# Mutations in a minibinder against NsrR

The target was the HTH-type transcriptional regulator NsrR from Pseudomonadota.

Target sequence: MRLTLHTDYAFRILMHLTANNESLSTIDQIAKIYNISKNHLVKVVNTLVKAGFVEAIRGKGGGLRLAFKPKEINLGAVVRATEPDFALVECFLPTNSCIISPTCGLKHIFNKAISNFLKELDSYNLHDLSLNKEKIAGIAKI

Starting minibinder sequence: PLSLAELVRQAIRRRDYPGVSRYAARLLARRLRRRPGPEEYRKLFRRALQDFYSGKPDGEERLIRLVDRAQ

The predicted pose of the binder on its target:
């Protein structure tokens, strides 16, 4: 299982805005710092704005900021808002052709695994990512 | 054809979180063009989305109420 580049960039934007909480950041600034294409970054920013994580301030001197305090931005919520789906097997897809899908015990087991993955992320917020490396190292041991 | 509000409600039922974001954003934009409102209305939608994504007990209900009022 692999999260998309879209979600990866979403977290980079959110961590950047967390670290630069006292000012607005522009898309140009973020693109230069993280070496991300501006076109891709615009798409990710639009997703974050529509999902309500980021506020875009228009006009001269405008830019981006978090819509909530870092403590209020749940990691599981970010992944849910930025990942298109969690189809681990074909039977999760809308185009599913598996004839045993309605009664498949494997589908239920995978759904539970995805739920547990998201539930683990739900116990952390953006503020936890800005804490010292010891707390982050504790997350990585799991 | 489904209304924007029904599209949001359908996305909520399906747990299509990106769809909820897209359709809710369109609904809010249409609502504000019709009746330009204070920043508080945008803040209410943002809060409801966050609570829904975070699985808070009343998050889905509050989001549905806001969708219905914006319809």
């Amino acid at each position: 299982m692999r999260l998309t580049l879209h979600t990866d960039y979403a977290f980079r934007i959110l961590m950047h805005l967390t670290a630069n909480n006292e000012s607005l950041s522009t898309i140009d600034q973020i693109a230069k710092i993280y070496n991300i294409s501006k076109n891709h970054l615009v798409k990710v920013v639009n997703t974050l704005v529509k999902a309500g994580f980021v506020e875009a301030i228009r006009g001269k001197g405008g830019g981006l900021r978090l819509a909530f305090k870092p403590k209020e931005i749940n990691l599981g919520a970010v992944v849910r808002a930025t990942e298109p789906d969690f189809a681990l097997v074909e039977c999760f897809l809308p185009t599913n052709s598996c004839i045993i899908s309605p009664t498949c015990g494997l589908k239920h087991i995978f759904n539970k695994a995805i739920s547990n993955f998201l539930k683990e992320l739900d116990s952390y917020n953006l503020h936890d990512l800005s804490l010292n490396k010891e707390k982050i190292a504790g997350i990585a041991k799991i | 054809p489904l209304s924007l509000a029904e599209l949001v409600r359908q996305a909520i039922r399906r747990r299509d979180y990106p769809g909820v974001s897209r359709y809710a954003a369109r609904l809010l934009a249409r609502r504000l063009r019709r009746r330009p409102g204070p920043e508080e209305y945008r803040k209410l939608f943002r809060r409801a989305l966050q609570d829904f994504y975070s699985g808070k007990p009343d998050g889905e209900e509050r989001l549905i109420r806001l969708v219905d009022r914006a319809q």

All structures were computer models, and every effect on binding was predicted from them rather than measured.

1. Mutant Y53Q had greatly diminished predicted binding. In the starting design, the first incumbent, Tyr53 of binder helix 3 lay against target Ala51, Phe53, Ala77 and Ala81, and its backbone hydrogen-bonded to target Arg80. The mutant could not be placed reliably, probably because a polar amide replaces an aromatic ring poorly on this nonpolar patch.

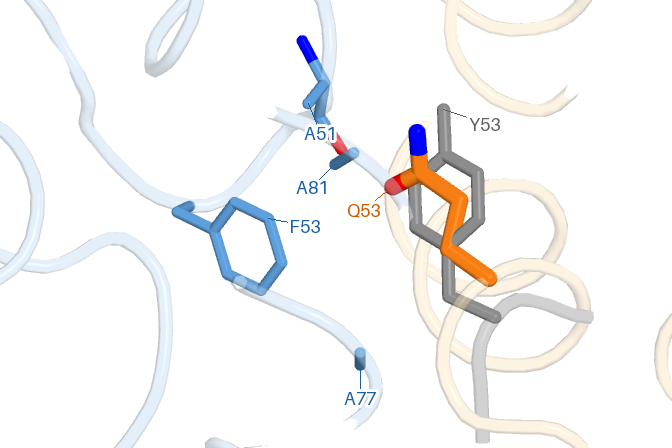
Y53Q laid onto the incumbent's pose, with the old side chain gray, the new one orange, and target Ala51, Phe53, Ala77 and Ala81 blue. Only one of the repeated predictions is pictured each time, with dashes for its possible hydrogen bonds; only those that persist from model to model count as bonds in the text.

2. With Y53E, the binder was predicted to hold the target far less firmly. Again no dependable binding mode emerged. Burying a carboxylate among alanines and a phenylalanine would strip away its water without supplying a countercharge.

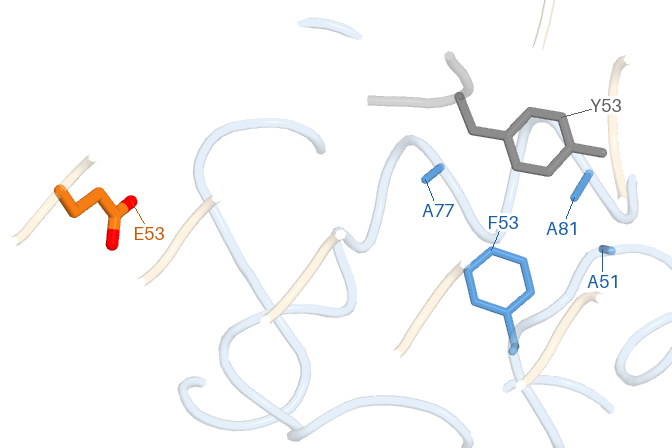
Y53E laid onto the incumbent's pose, beside target Ala51, Phe53, Ala77 and Ala81.

3. Q50A seemed to hurt predicted binding severely. Gln50 of binder helix 3 had rested on target Phe53 and Phe68 and hydrogen-bonded to the backbone of target Ala51. Alanine left the binder's placement uncertain, suggesting that a methyl group was too short to cover those rings.

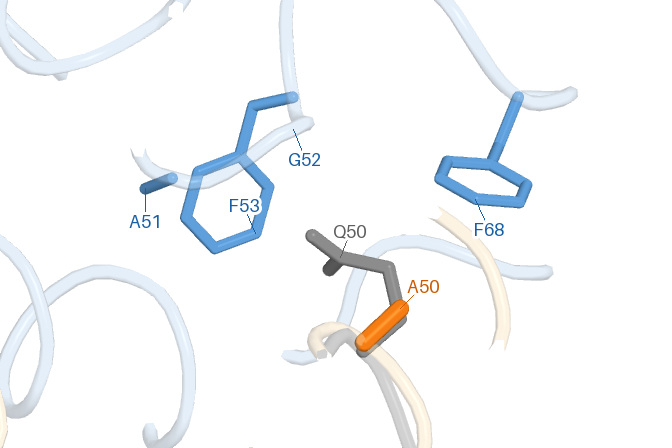
Q50A overlaid on the incumbent's pose, near target Ala51, Phe53 and Phe68.

4. In mutant L49Y, modelled binding was sharply diminished. Leu49 of binder helix 3 had only grazed target Lys50 and Ala51, yet tyrosine yielded no trustworthy complex. Such slight contacts do not explain the loss, though the larger ring may have crowded the interface or the binder's own fold.

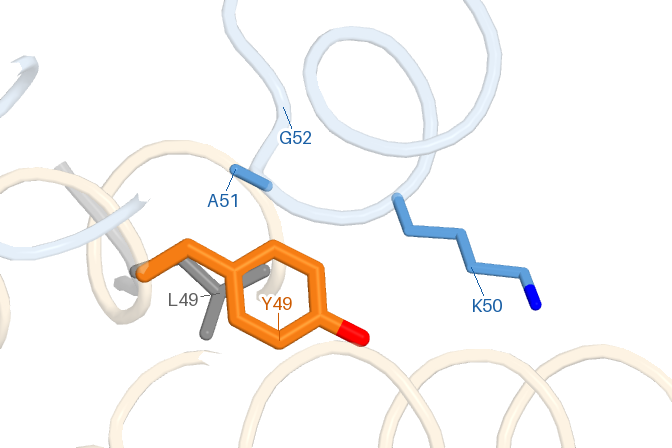
L49Y beside target Lys50, Ala51 and Gly52.

5. With S21T, the binder was expected to hold the target about as firmly, and the incumbent stayed. At this site on binder helix 2, both serine and threonine touched target Lys50 and Ala51. Adding a methyl while keeping the hydroxyl brought no new partner.

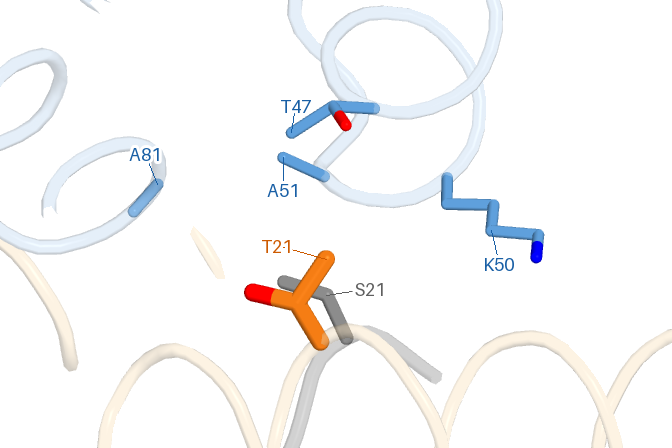
S21T among target Thr47, Lys50, Ala51 and Ala81.

6. Y17E appeared to hurt computed binding badly. Tyr17 of binder helix 2 had leaned on target Arg80, and the mutant had no reliable placement. Although glutamate can pair with arginine, a broad ring lying along the arginine side chain was apparently more useful than an opposite charge.

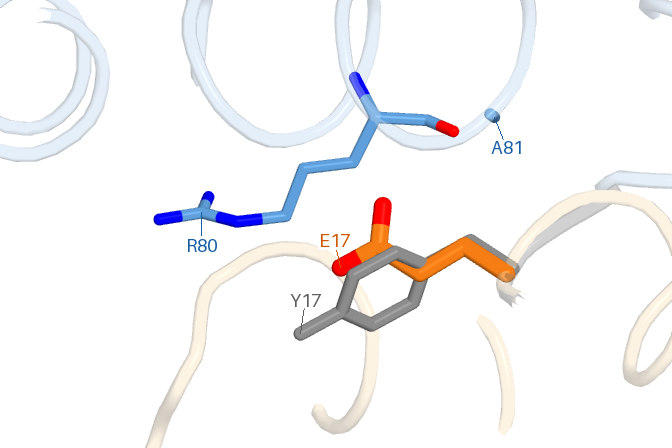
Y17E superimposed on the incumbent's pose, near target Arg80 and Ala81.

7. Mutant R46Y showed diminished predicted binding. Arg46 of binder helix 3 had contacted target Gly52, Glu55 and Phe68, forming a salt bridge with Glu55. Tyrosine met target Ala51, Gly52 and Phe68 but could not supply that bridge. Binder Arg47 gained a hydrogen bond to the target's Glu72 backbone, while binder Ser21 left target Lys50 and binder Gln50 lost its hydrogen bond. The losses presumably outweighed the gains.

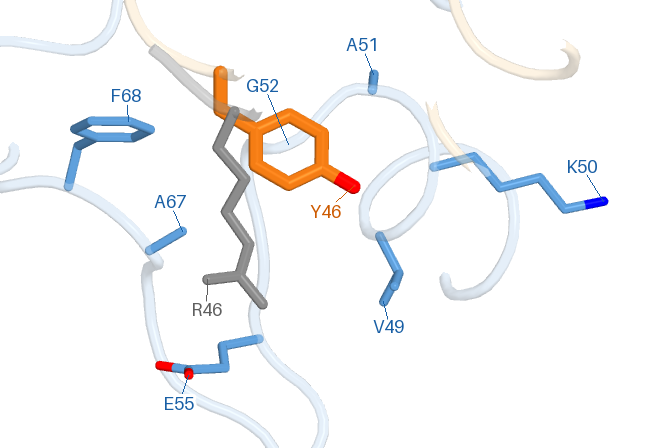
R46Y with target Ala51, Gly52, Glu55 and Phe68.

8. With Y17G, the binder's predicted hold was far weaker, and no convincing complex was found. Glycine has no side chain to lay against target Arg80 and tends to destabilize helices. Together with Y17E, this suggested that the ring itself mattered.

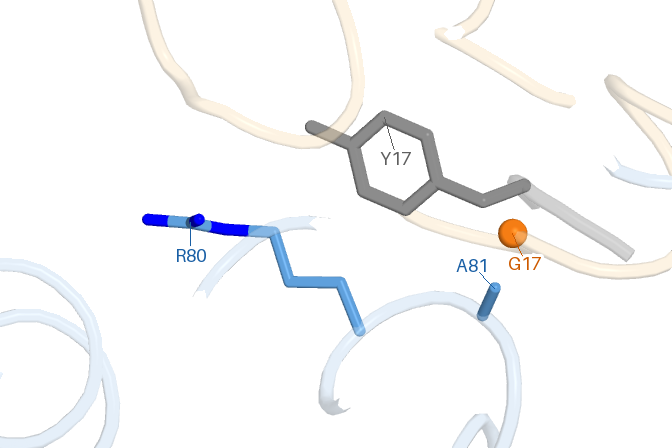
Y17G next to target Arg80 and Ala81.

9. P18W seemed to hurt modelled binding. Pro18 of binder helix 2 had skimmed target Arg80, Ala81, Glu83 and Pro84. Tryptophan pressed against target His6, Thr47, Thr82 and Pro84, but binder Ser21 lost touch with target Lys50. The bulky indole may have made its contacts by nudging the helix out of position.

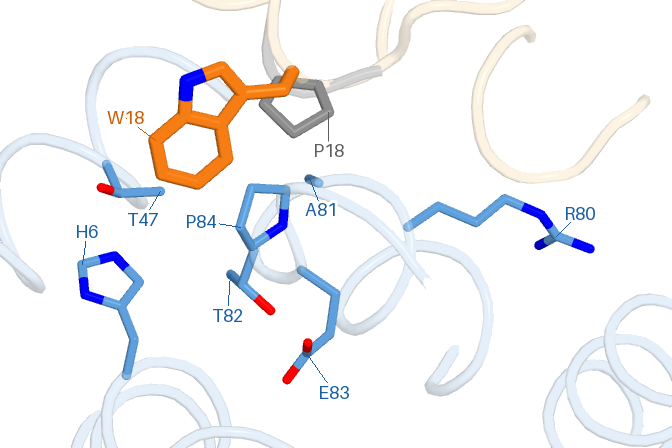
P18W with target His6, Thr47, Thr82 and Pro84.

10. In mutant Q50F, predicted binding was roughly preserved, leaving the incumbent in place. The ring kept target Phe53 and Phe68 and reached Glu72 and Ile73. Binder Pro18, Arg46 and Tyr53 also gained packing against target Pro84, Ala67 and Arg80, respectively. Losing the hydrogen bond to target Ala51, or accommodating a rigid ring, may have offset these additions.

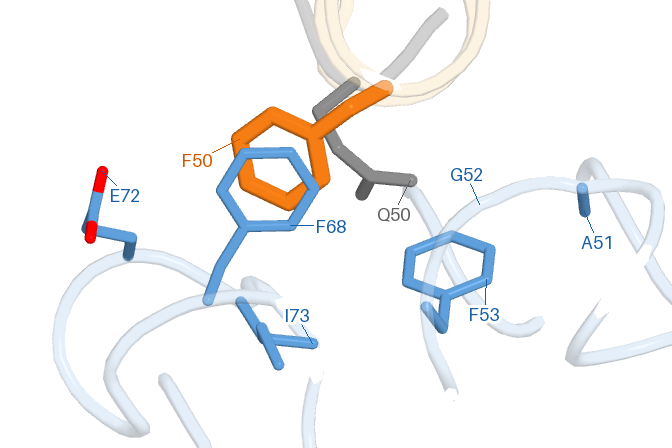
Q50F among target Phe53, Phe68, Glu72 and Ile73.

11. With Q50I, the binder was predicted to hold the target more firmly, and this design became the incumbent. Isoleucine still lay on target Phe53 and Phe68, although glutamine's hydrogen bond was gone and binder Arg46 no longer packed against target Glu55. A compact, branched hydrocarbon probably suited the aromatic surface better than an amide did.

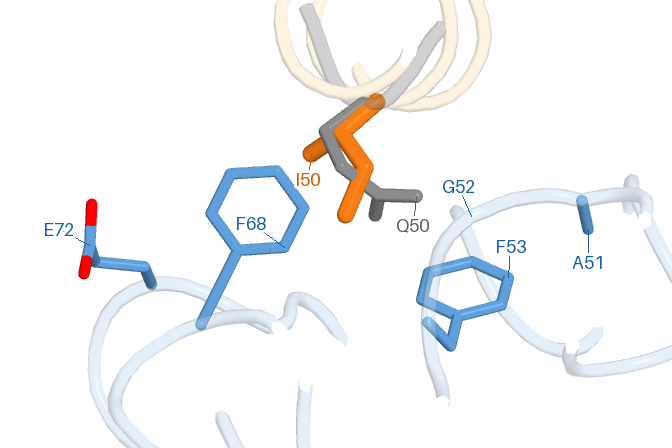
Q50I beside target Ala51, Phe53 and Phe68.

12. S21V appeared to help computed binding greatly and was carried forward with Q50I. Valine retained target Lys50 and Ala51 and added Ala81. Elsewhere, binder Arg46 formed a salt bridge with target Glu55, binder Ile50 reached target Gly52, and binder Tyr53 gained a hydrogen bond to the target's Ala51 backbone. Similarly shaped threonine had been neutral, albeit before Q50I, so the benefit likely came from having a methyl in place of the hydroxyl.

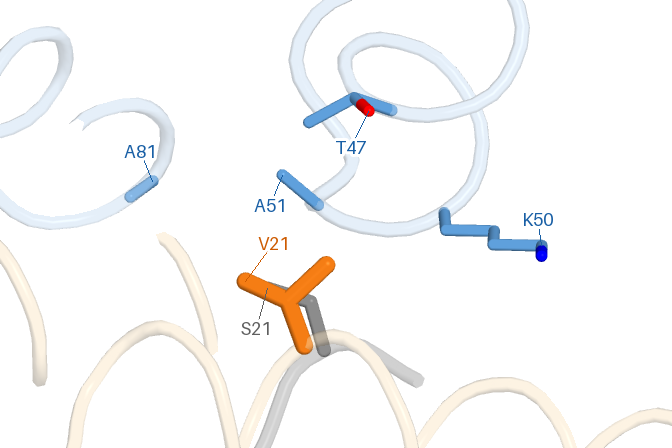
S21V among target Thr47, Lys50, Ala51 and Ala81.

13. Mutant P18K had diminished predicted binding. The incumbent's Pro18 sat against target Pro84, which lysine scarcely reached, and the bridge between binder Arg46 and target Glu55 disappeared. A flexible, charged chain seemed a poorer partner for the target's proline ring.

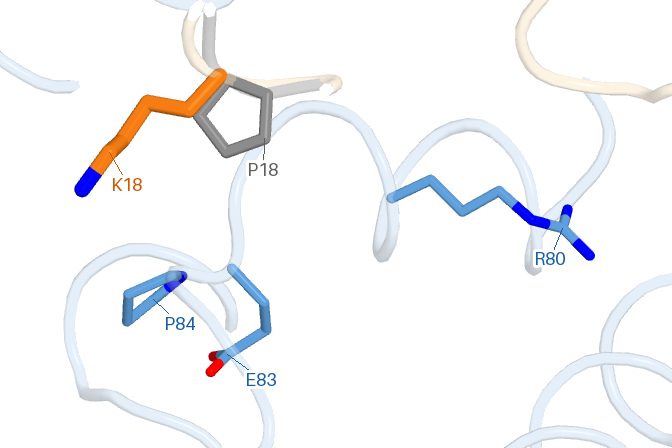
P18K near target Arg80, Glu83 and Pro84.

14. With I50H, the binder was expected to hold the target less firmly. Histidine kept target Phe53 and Phe68, exchanged Gly52 for Ile73, and hydrogen-bonded to the target backbone at Glu72 and Asn74. Binder Tyr53, however, lost its bond to target Ala51. The new bonds may not have repaid that loss and the cost of burying a polar ring.

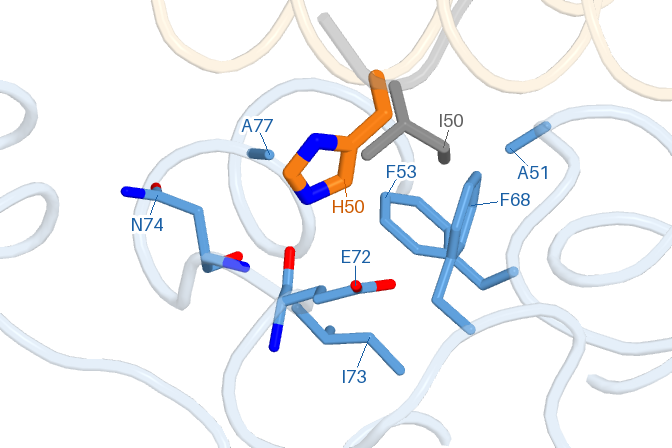
I50H with target Phe53, Phe68, Glu72, Ile73 and Asn74.

15. P18Q seemed to matter little for predicted binding and was not kept. Glutamine maintained contact with target Pro84 and hydrogen-bonded to the target backbone at Arg80, Ala81 and Glu83, while binder Ile50 drew away from target Gly52. These bonds perhaps merely replaced bonds to water.

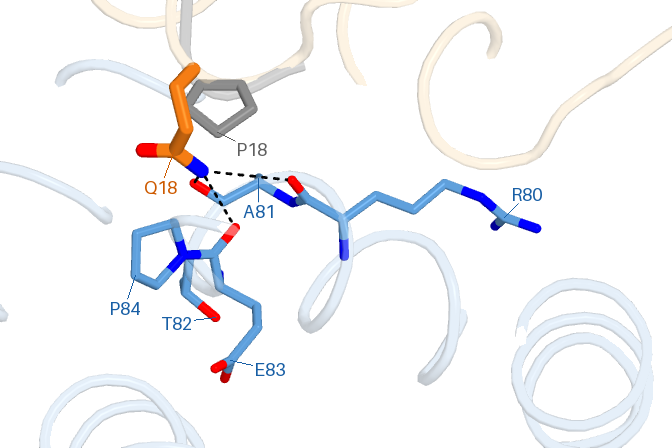
P18Q alongside target Arg80, Ala81, Glu83 and Pro84.

16. In mutant S54A, modelled binding was enhanced, making it the new incumbent. Ser54 of binder helix 3 had only brushed target Asn74 and Ala77. Alanine settled against that asparagine, although binder Ile50 lost contact with target Gly52. Closer packing and alanine's stronger preference for helices could both have contributed.

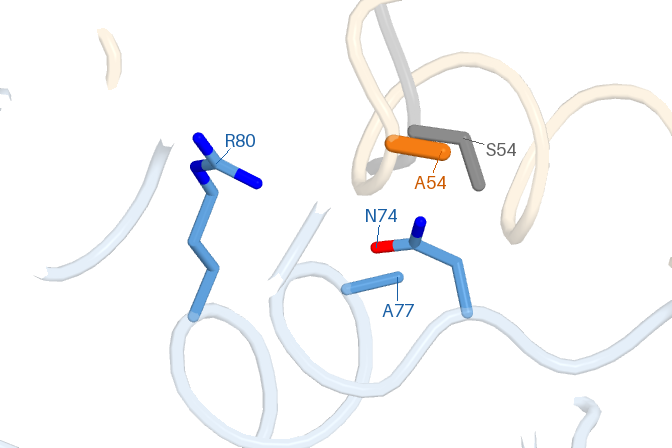
S54A near target Asn74, Ala77 and Arg80.

17. With A54L, the binder was predicted to hold the target far less firmly. Whereas alanine had fitted against target Asn74, leucine gave no credible bound arrangement. The space probably admitted only a small side chain, however favorable extra hydrophobic surface might otherwise be.

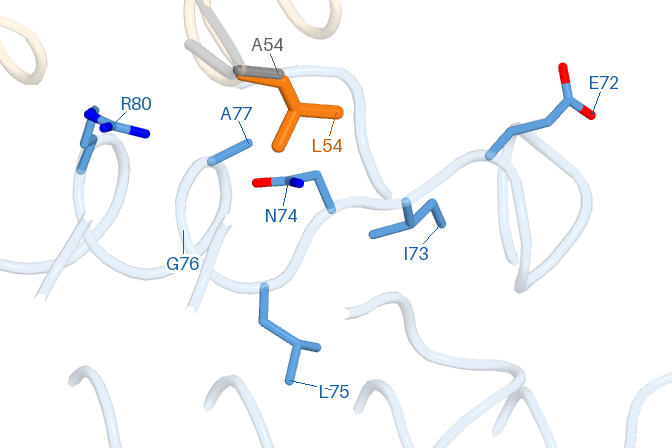
A54L laid onto the incumbent's pose, near target Ile73, Asn74, Ala77 and Arg80.

18. I50Q seemed to hurt computed binding severely. The restored glutamine still touched target Phe53 and Phe68 but did not recover its original hydrogen bond to target Ala51, and binder Tyr53 lost its own bond there. The penalty exceeded the earlier gain from Q50I, suggesting that isoleucine mattered more once the binder carried Val21 and Ala54.

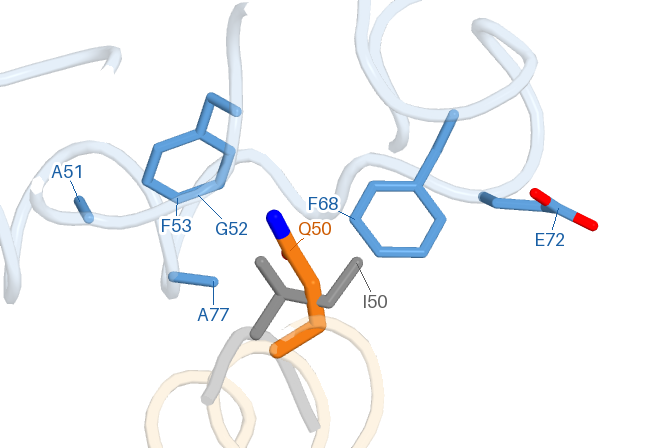
I50Q beside target Ala51, Phe53 and Phe68.

19. Mutant I50Y showed greatly diminished predicted binding. Tyrosine kept target Phe53 and Phe68, added Ile73 and Ala77, and hydrogen-bonded to the target's Glu72 and Asn74 backbones and Asn74 side chain. Meanwhile, binder Ala54 lost contact with that asparagine. The contacts alone do not explain so large a drop, but the long ring may have wedged the helix away.

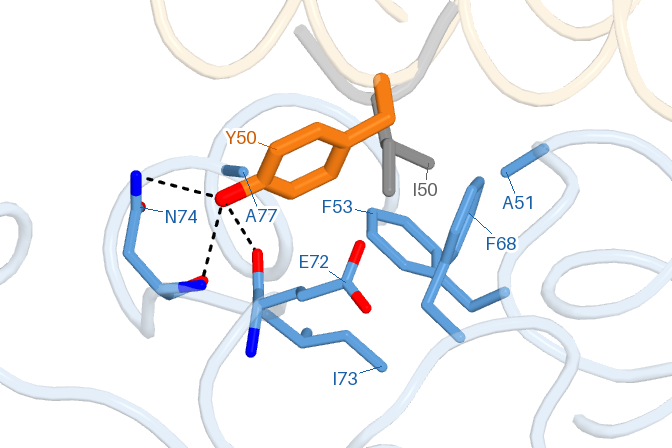
I50Y among target Phe53, Phe68, Glu72, Ile73, Asn74 and Ala77.

The best overall was design 16, which combined S21V, Q50I and S54A and was predicted to bind far better than the start, with a confidently modelled interface.

Final sequence: PLSLAELVRQAIRRRDYPGVVRYAARLLARRLRRRPGPEEYRKLFRRALIDFYAGKPDGEERLIRLVDRAQ

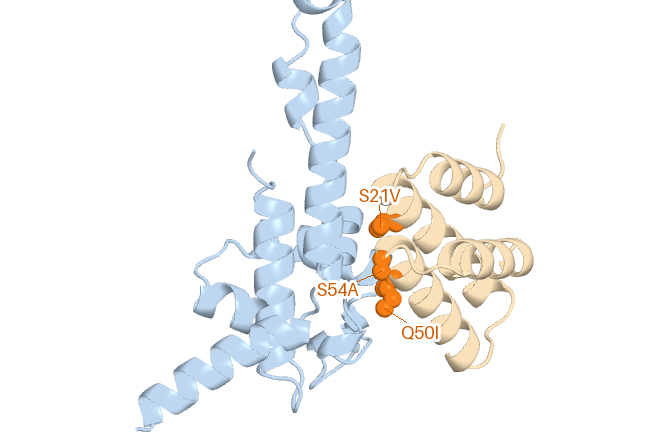
The final complex, with the target pale blue, the binder pale orange and the side chains from S21V, Q50I and S54A as orange spheres.

Against NsrR, the predictions favored closely fitting, largely nonpolar side chains on binder helices 2 and 3. They favored tyrosine at binder position 53 over target Ala51, Phe53, Ala77 and Ala81, and another at binder position 17 against target Arg80. Around these, the preferred binder residues were compact: Ile50 on target Phe53 and Phe68, Val21 by target Lys50, Ala51 and Ala81, and Ala54 at target Asn74.

Binder position 18 accepted proline or glutamine. Arginine was preferred to tyrosine at binder position 46, where it finally lay on target Gly52 and Phe68 without its salt bridge. Binder Ala25 touched target Lys50 and binder Arg47 paired with target Glu72, but neither was varied.

In the binder, the predictions disfavored removing the rings at 17 or 53, adding bulk at 49 or 54, placing tryptophan or lysine at 18, and making 50 tiny, polar or aromatic. Extra contacts and hydrogen bonds did not by themselves ensure better predicted binding.